Side-chain substitutions in a minibinder against a peptidase A2 domain

The starting design is a 65-residue minibinder that presents four strands and their connecting loops to a peptidase A2 domain-containing protein from unclassified Deltaproteobacteria.

Target sequence: MADFKYELLKGVPFLTAIITGKHLQFSGRFIVDTGAAMTIIRTPRIDALGYSANEALRVFNVESVIGKEKGYTIRIKKFEIFNKYFDDFEVAALDLPSHYHIDGLIGMNVLGQFDWCMHPKEDIISLR

Starting binder sequence: SDAELRKFKLDKNKTMYLLFHKGELYIFNYDKKEKTAYILHGGKPESLKMSEEELEKEIKKIIES

Computed backbone of the complex, before any changes:
Amino acid sequence: MADFKYELLKGVPFLTAIITGKHLQFSGRFIVDTGAAMTIIRTPRIDALGYSANEALRVFNVESVIGKEKGYTIRIKKFEIFNKYFDDFEVAALDLPSHYHIDGLIGMNVLGQFDWCMHPKEDIISLR
Amino acid sequence: SDAELRKFKLDKNKTMYLLFHKGELYIFNYDKKEKTAYILHGGKPESLKMSEEELEKEIKKIIES
Repeated sequence: MADFKYELLKGVPFLTAIITGKHLQFSGRFIVDTGAAMTIIRTPRIDALGYSANEALRVFNVESVIGKEKGYTIRIKKFEIFNKYFDDFEVAALDLPSHYHIDGLIGMNVLGQFDWCMHPKEDIISLR
Repeated sequence: SDAELRKFKLDKNKTMYLLFHKGELYIFNYDKKEKTAYILHGGKPESLKMSEEELEKEIKKIIES
């Protein structure tokens, strides 16, 4: 059992995660989204890690007011959060809005590894 | 309006909506199999049984408010 303090930005919970790719590693800000099936990383960060759409496992369509574009899934070398390592980890690469300086969203392919509970009055997510 | 809505269909059963509206972030995850919308806004996640059409109507109401 471990407790991890998250921060709130306009009521949305954020945590820091470390992402390791081909060339470098960075610490990123991630929304905790228990409703998301998959963890998402902004495409510019995936590019900076040394990956490209050529290496995609799956491709999917994205619709917005700007038009249609493609997103993809890819395996990155390592994703680190909650004092755990997720090696050869599949994530979605998407061009997320930049307004909140978000690097991505943490989904159930991370959170589903744990019995988790959120404690909003303390800004803590508890894992076992 | 100041609404920016993006819709991501990750597989046949899972769709995510990201809405930026009046300085607020809303995240909606729709599960077609469960007929359930998972809504994250204001720090308190909630889940509601509904169709995706009903969810899209609710998103439109938020944009128009």

All structures and binding effects described here are computed, not measured.

The binder's first strand runs alongside target residues 62–64, with a backbone hydrogen bond from binder Lys7 to target Glu63. Binder Phe8, Met16 and Ile27 cover hydrophobic patches that include target Leu94, Ile40 and Leu105. Binder Phe20 and Leu25 lean on target Tyr100, while binder Asn29 hydrogen-bonds to target Asp33. Each step makes substitutions in the reference, the best binder found up to that point.

Step 1. Asn29→Arg is predicted to bind worse. On the binder's third strand, Asn29 bonds to target Asp33 and fits against Gly35 and Ala36. Arginine might seem a natural partner for aspartate, but the model finds no reliable placement for this variant. The side chain may be too long for so close an approach.

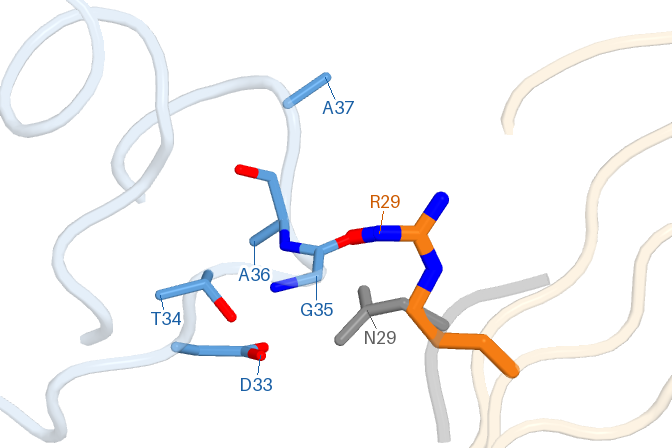
Asn29→Arg near target Asp33, Gly35 and Ala36, with the old side chain gray, the new one orange and target residues blue. These views use one predicted model apiece and draw its polar contacts as dashes; the description keeps to bonds found in a majority of the models.

Step 2. Leu10→Met + Asp11→Glu leaves predicted binding about the same. In this binder loop, methionine keeps leucine's contact with target Phe60 and its backbone bond to Arg58, and also reaches Ile40. Position 11 only grazes the target with either acid. Losses elsewhere, including binder Arg6 against target Pro97, may offset the added contact. Neither substitution is kept.

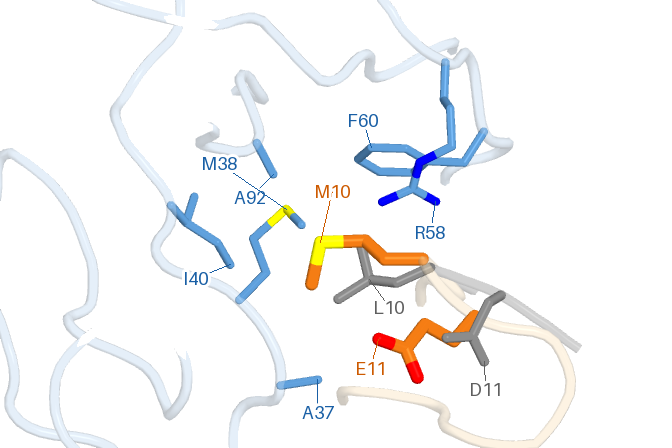
Leu10→Met + Asp11→Glu with target Ala37, Ile40, Arg58 and Phe60.

Step 3. With Leu25→Ile, the design is far more likely to bind, by the model. Leucine on the third strand rests on target Tyr100. Isoleucine instead nestles among target Lys10, Val12, Ile31 and Ile102, and its backbone hydrogen-bonds to that of Lys10. The backbone bond to target Gly11 also passes from binder Gly43 to Gly42. Branching at the β-carbon favors strand geometry and probably suits this hydrophobic pocket. The variant becomes the reference.

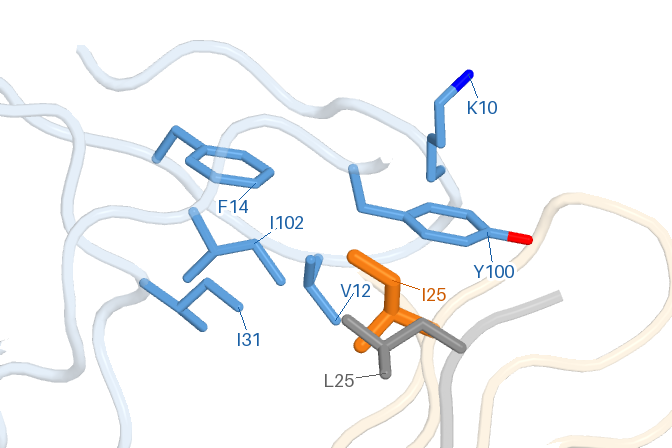
Leu25→Ile among target Lys10, Val12, Ile31, Tyr100 and Ile102.

Step 4. Pro45→Lys gives a much poorer predicted binder. The loop proline lies against target Met118, whereas lysine hydrogen-bonds to Thr34. Meanwhile, binder Ile25 loses both its backbone bond and its packing with target Lys10. Proline restricts the backbone, so removing it may loosen a loop that helps seat the binder.

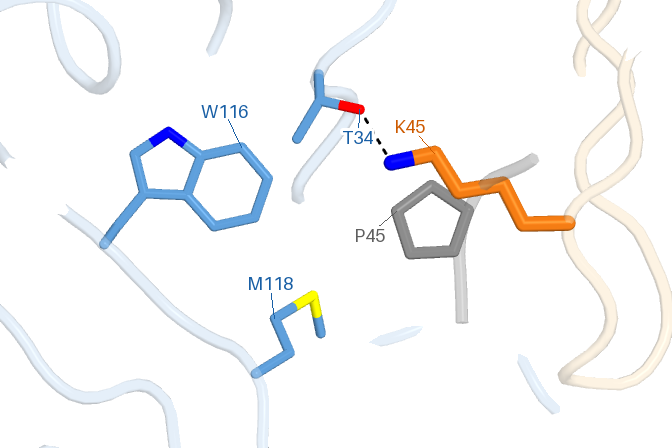
Pro45→Lys with target Thr34, Trp116 and Met118.

Step 5. Leu40→Trp + His41→Ser is predicted to bind far worse. Leu40, on the fourth strand, sits against target Val12 and Pro13, and the adjacent loop residue His41 brushes target Lys10 and Gly11. The variant has no dependable modelled arrangement on the target. Crowding by tryptophan is plausible, but its effect cannot be separated from that of serine.

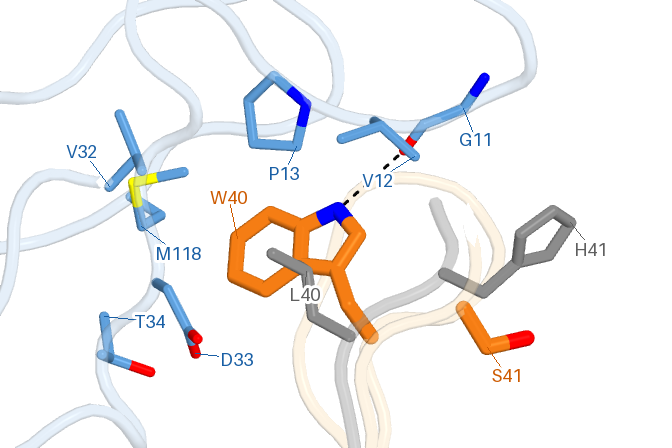
Leu40→Trp + His41→Ser near target Gly11, Val12, Pro13 and Asp33.

Step 6. Asn29→His makes a better predicted binder. Histidine preserves the hydrogen bond to target Asp33 and the contacts with Gly35 and Ala36, and adds packing against Asp33 itself. Binder Tyr38 now bonds to and rests on target Thr34, although binder Lys7 and Leu10 lose their backbone bonds to the target. A compact polar ring seems to fill this site better than asparagine without arginine's excess length. This design is the new reference.

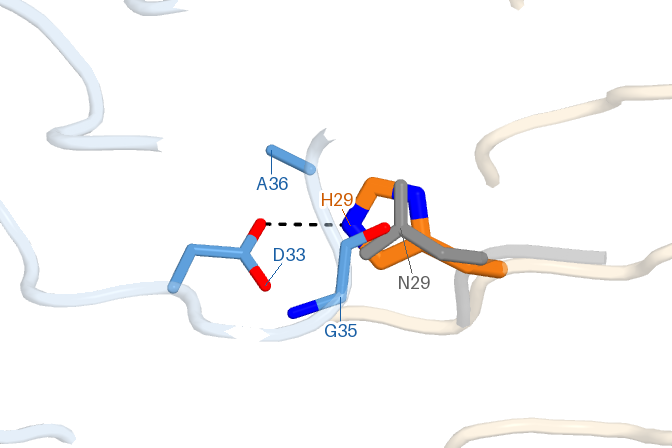
Asn29→His against target Asp33, Gly35 and Ala36.

Step 7. Ile25→Met is less likely to bind, by the model. Methionine retains the backbone bond to target Lys10 and the contacts with Val12, Ile31 and Ile102, but gives up packing on Lys10 and Phe14 while reaching Tyr100. Like leucine, it lacks a β-branch, which suggests that shape matters here as well as hydrophobicity. Ile25 stays.

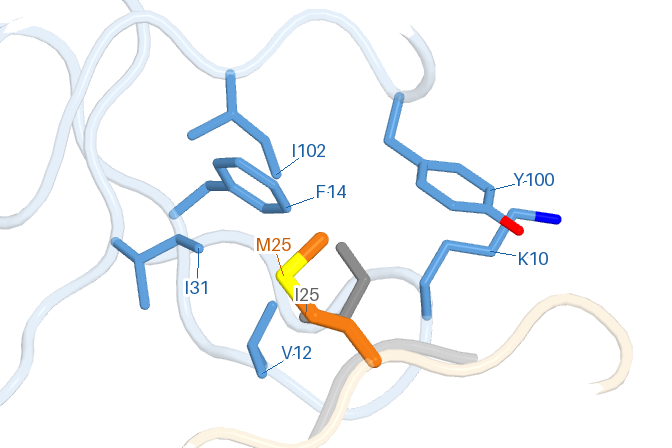
Ile25→Met among target Lys10, Val12, Phe14, Ile31, Tyr100 and Ile102.

Step 8. The Leu10→Val variant is predicted to bind worse. In the reference, this loop leucine only skims target Phe60 and Leu94. Valine makes no lasting contact, and nearby binder Phe8 loses target Leu96. Since the longer methionine is tolerated in step 2, albeit with a second substitution, the position may need reach.

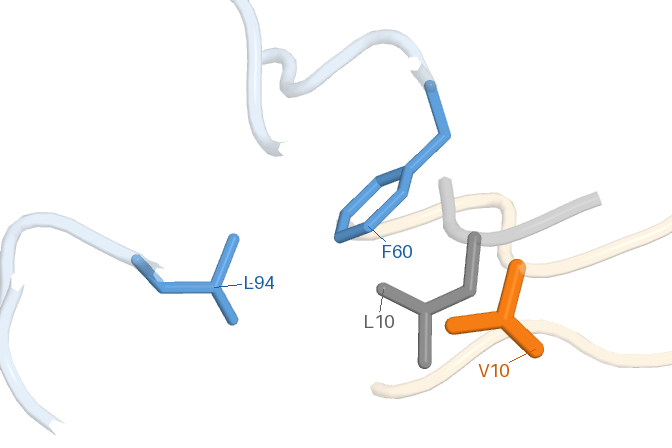
Leu10→Val beside target Phe60 and Leu94.

Step 9. By the model, Gly42→Ile is much less likely to bind. The loop glycine forms a backbone hydrogen bond with target Gly11, whereas isoleucine merely brushes Lys10 and Gly11. Binder Glu24 also loses its contact with target Lys10, and binder Ile25 with target Ile102. Glycine probably allows a close approach or backbone conformation that a branched residue cannot adopt.

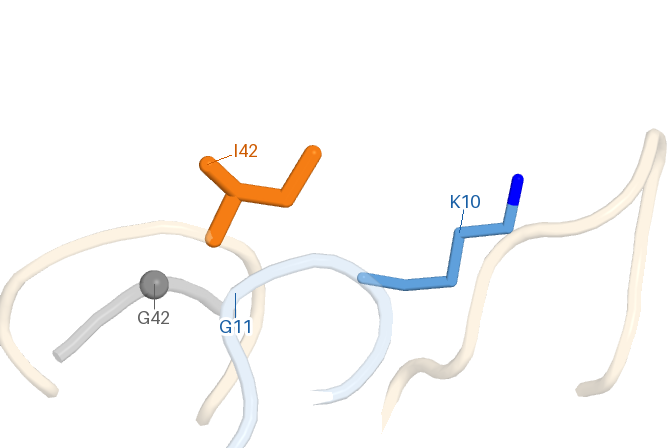
Gly42→Ile next to target Lys10 and Gly11.

Step 10. Leu18→Phe is neither a better nor a poorer predicted binder. On the second strand, leucine lightly touches target Leu96 and Pro97, and the larger ring settles against both and against Ile102. The patch evidently has room for an aromatic group, but the extra contact brings no clear predicted gain, so Leu18 remains.

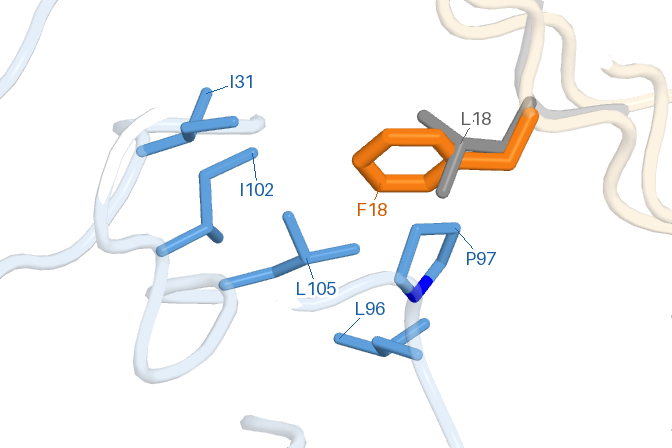
Leu18→Phe against target Leu96, Pro97 and Ile102.

Step 11. Pro45→Ala is predicted to bind far worse. Proline now only grazes target Thr34, and alanine has no persistent partner. The contacts do not explain so large an effect, especially as others appear elsewhere. With lysine also unfavorable here, the likely inference is that proline's value lies in shaping the binder loop.

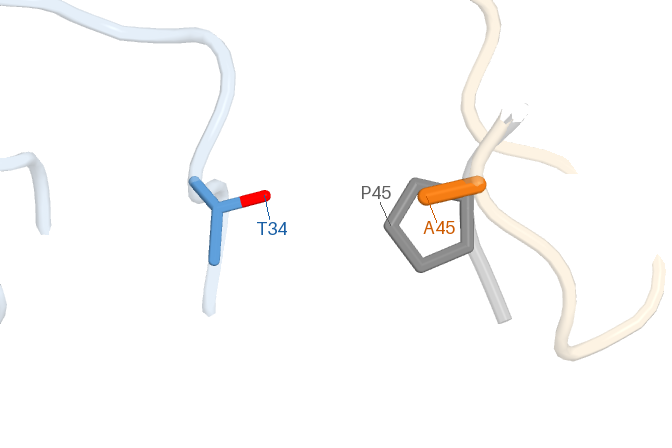
Pro45→Ala near target Thr34.

Step 12. His29→Asn + Leu40→Gln yields a far poorer predicted binder. Asparagine still bonds to target Asp33 but no longer packs against it or Ala36. Glutamine keeps target Pro13 and trades contact with Asp33 for a hydrogen bond to the Val32 backbone. The binder shifts, and its Ile25 loses the backbone bond to target Lys10. Reversing step 6 probably contributes, but the share due to glutamine is unknown.

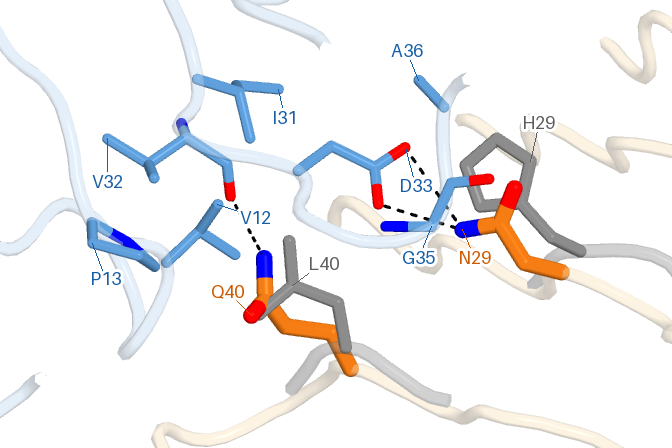
His29→Asn + Leu40→Gln with target Pro13, Val32, Asp33, Gly35 and Ala36.

Step 13. After Phe20→Val, the design is about as likely to bind as the reference, by the model. The second-strand phenylalanine spans target Pro97, Tyr100 and Ile102, while valine holds only Tyr100. Binder Leu10 regains target Phe60. The large ring appears dispensable, but with no clear advantage to valine, Phe20 is retained.

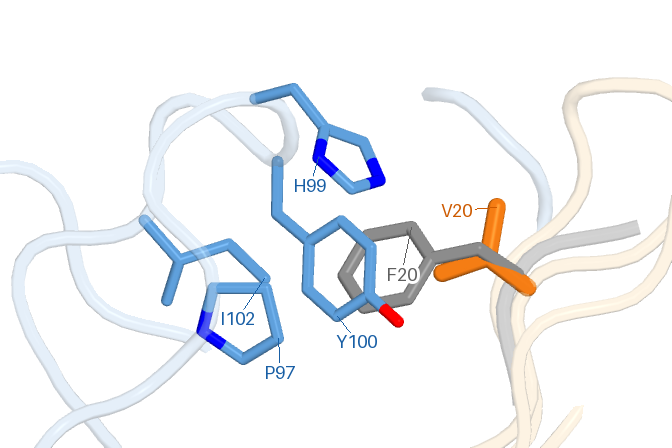
Phe20→Val with target Pro97, Tyr100 and Ile102.

Step 14. Predicted binding is essentially unchanged by Lys7→Leu. Both residues make only glancing contact from the first strand, around target Glu63 and Ser64. Exchanging a charge for a hydrophobic group probably matters little because neither is closely engaged. Lys7 stays.

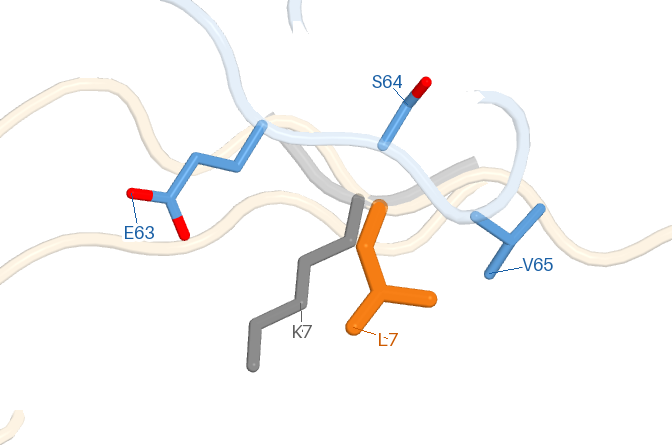
Lys7→Leu alongside target Glu63, Ser64 and Val65.

Step 15. Arg6→Ile + Lys9→Asn is predicted to bind better. The first-strand arginine gives up a salt bridge to target Glu69, a hydrogen bond to the Asp95 backbone and packing on Pro97. Isoleucine touches that region only lightly, and loop position 9 remains peripheral, near target Asn61. However, binder Lys7 gains a backbone bond and a salt bridge with target Glu63, and binder Glu4 bonds to target His99. Some hydrophobic contacts lapse elsewhere. The first strand may be better seated, though neither substitution can be credited alone. Both enter the reference.

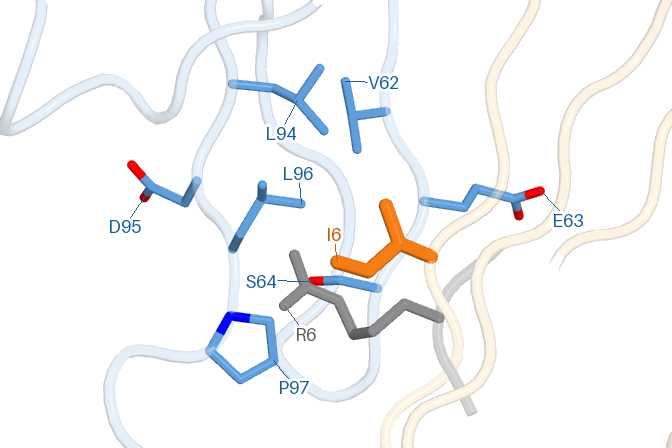
Arg6→Ile with target Val62, Glu63, Ser64, Leu94, Asp95 and Pro97.

Step 16. Leu5→Val + Ile25→Gly is far less likely to bind, by the model. Leu5, on the first strand, is only loosely associated with target residues 63–65, whereas Ile25 lies among target Lys10, Val12, Ile31 and Tyr100. The variant cannot be placed on the target with confidence. Emptying that pocket is the likelier cause, given steps 3 and 7, but the pair does not isolate it.

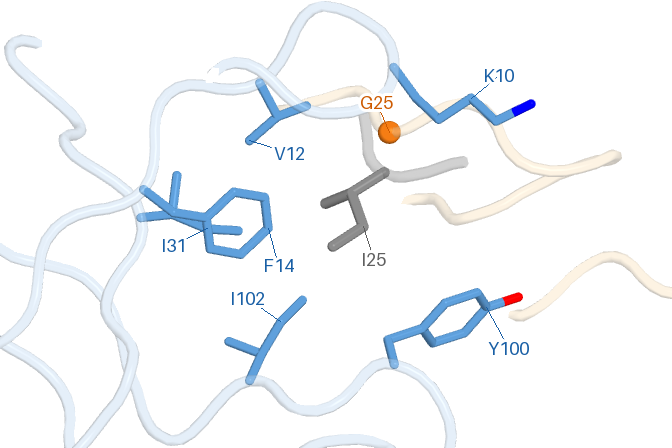
Ile25→Gly near target Lys10, Val12, Ile31 and Tyr100.

Step 17. Glu24→Leu produces a much poorer predicted binder. The third-strand glutamate lies along target Lys10 and hydrogen-bonds to the Gly11 backbone. Leucine keeps the packing, but its side chain can neither form that bond nor complement lysine's charge. Neighboring binder Ile25 also loses its hold on target Lys10, suggesting that glutamate helps align this strand.

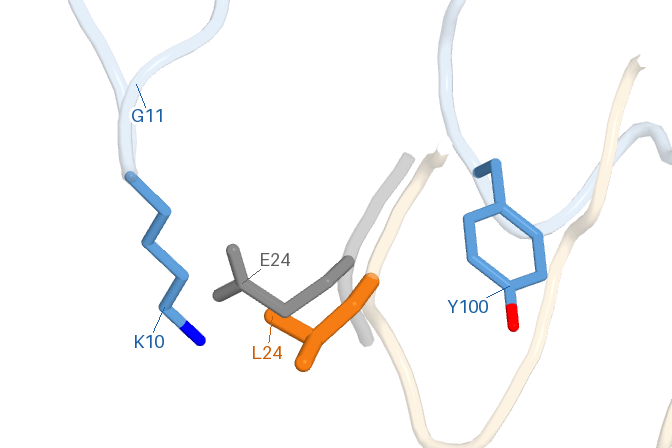
Glu24→Leu with target Lys10, Gly11 and Tyr100.

The best design overall is the reference from step 15, carrying Arg6→Ile + Lys9→Asn + Leu25→Ile + Asn29→His. It is predicted to bind far better than the start, and its interface is modelled with confidence.

Final binder sequence: SDAELIKFNLDKNKTMYLLFHKGEIYIFHYDKKEKTAYILHGGKPESLKMSEEELEKEIKKIIES

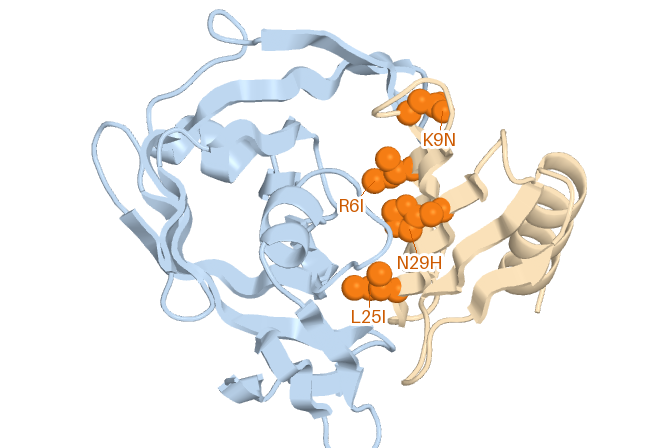
The final complex, with the target pale blue, the binder pale orange and side chains that differ from the start as orange spheres.

The predictions favor a binder that holds the target's Lys10–Val12 segment closely. They prefer β-branched isoleucine at binder position 25 to fill the pocket by target Val12 and Ile31, glutamate at 24 to meet target Lys10 and Gly11, glycine at 42 for backbone bonding, and proline at 45, probably for loop shape. At target Asp33, they favor a compact hydrogen-bonding ring, binder His29, with binder Tyr38 nearby on target Thr34.

Binder Phe8, Met16 and Ile27 supply further hydrophobic contact, though their alternatives are untested. The pair Ile6 and Asn9 is favored on the binder's first strand and loop, while binder positions 7, 18 and 20 tolerate the changes tried. The predictions argue against arginine at 29, valine at 10, and replacing Glu24, Ile25, Gly42 or Pro45. Binder Leu40 is also best kept, although that evidence comes only from paired substitutions.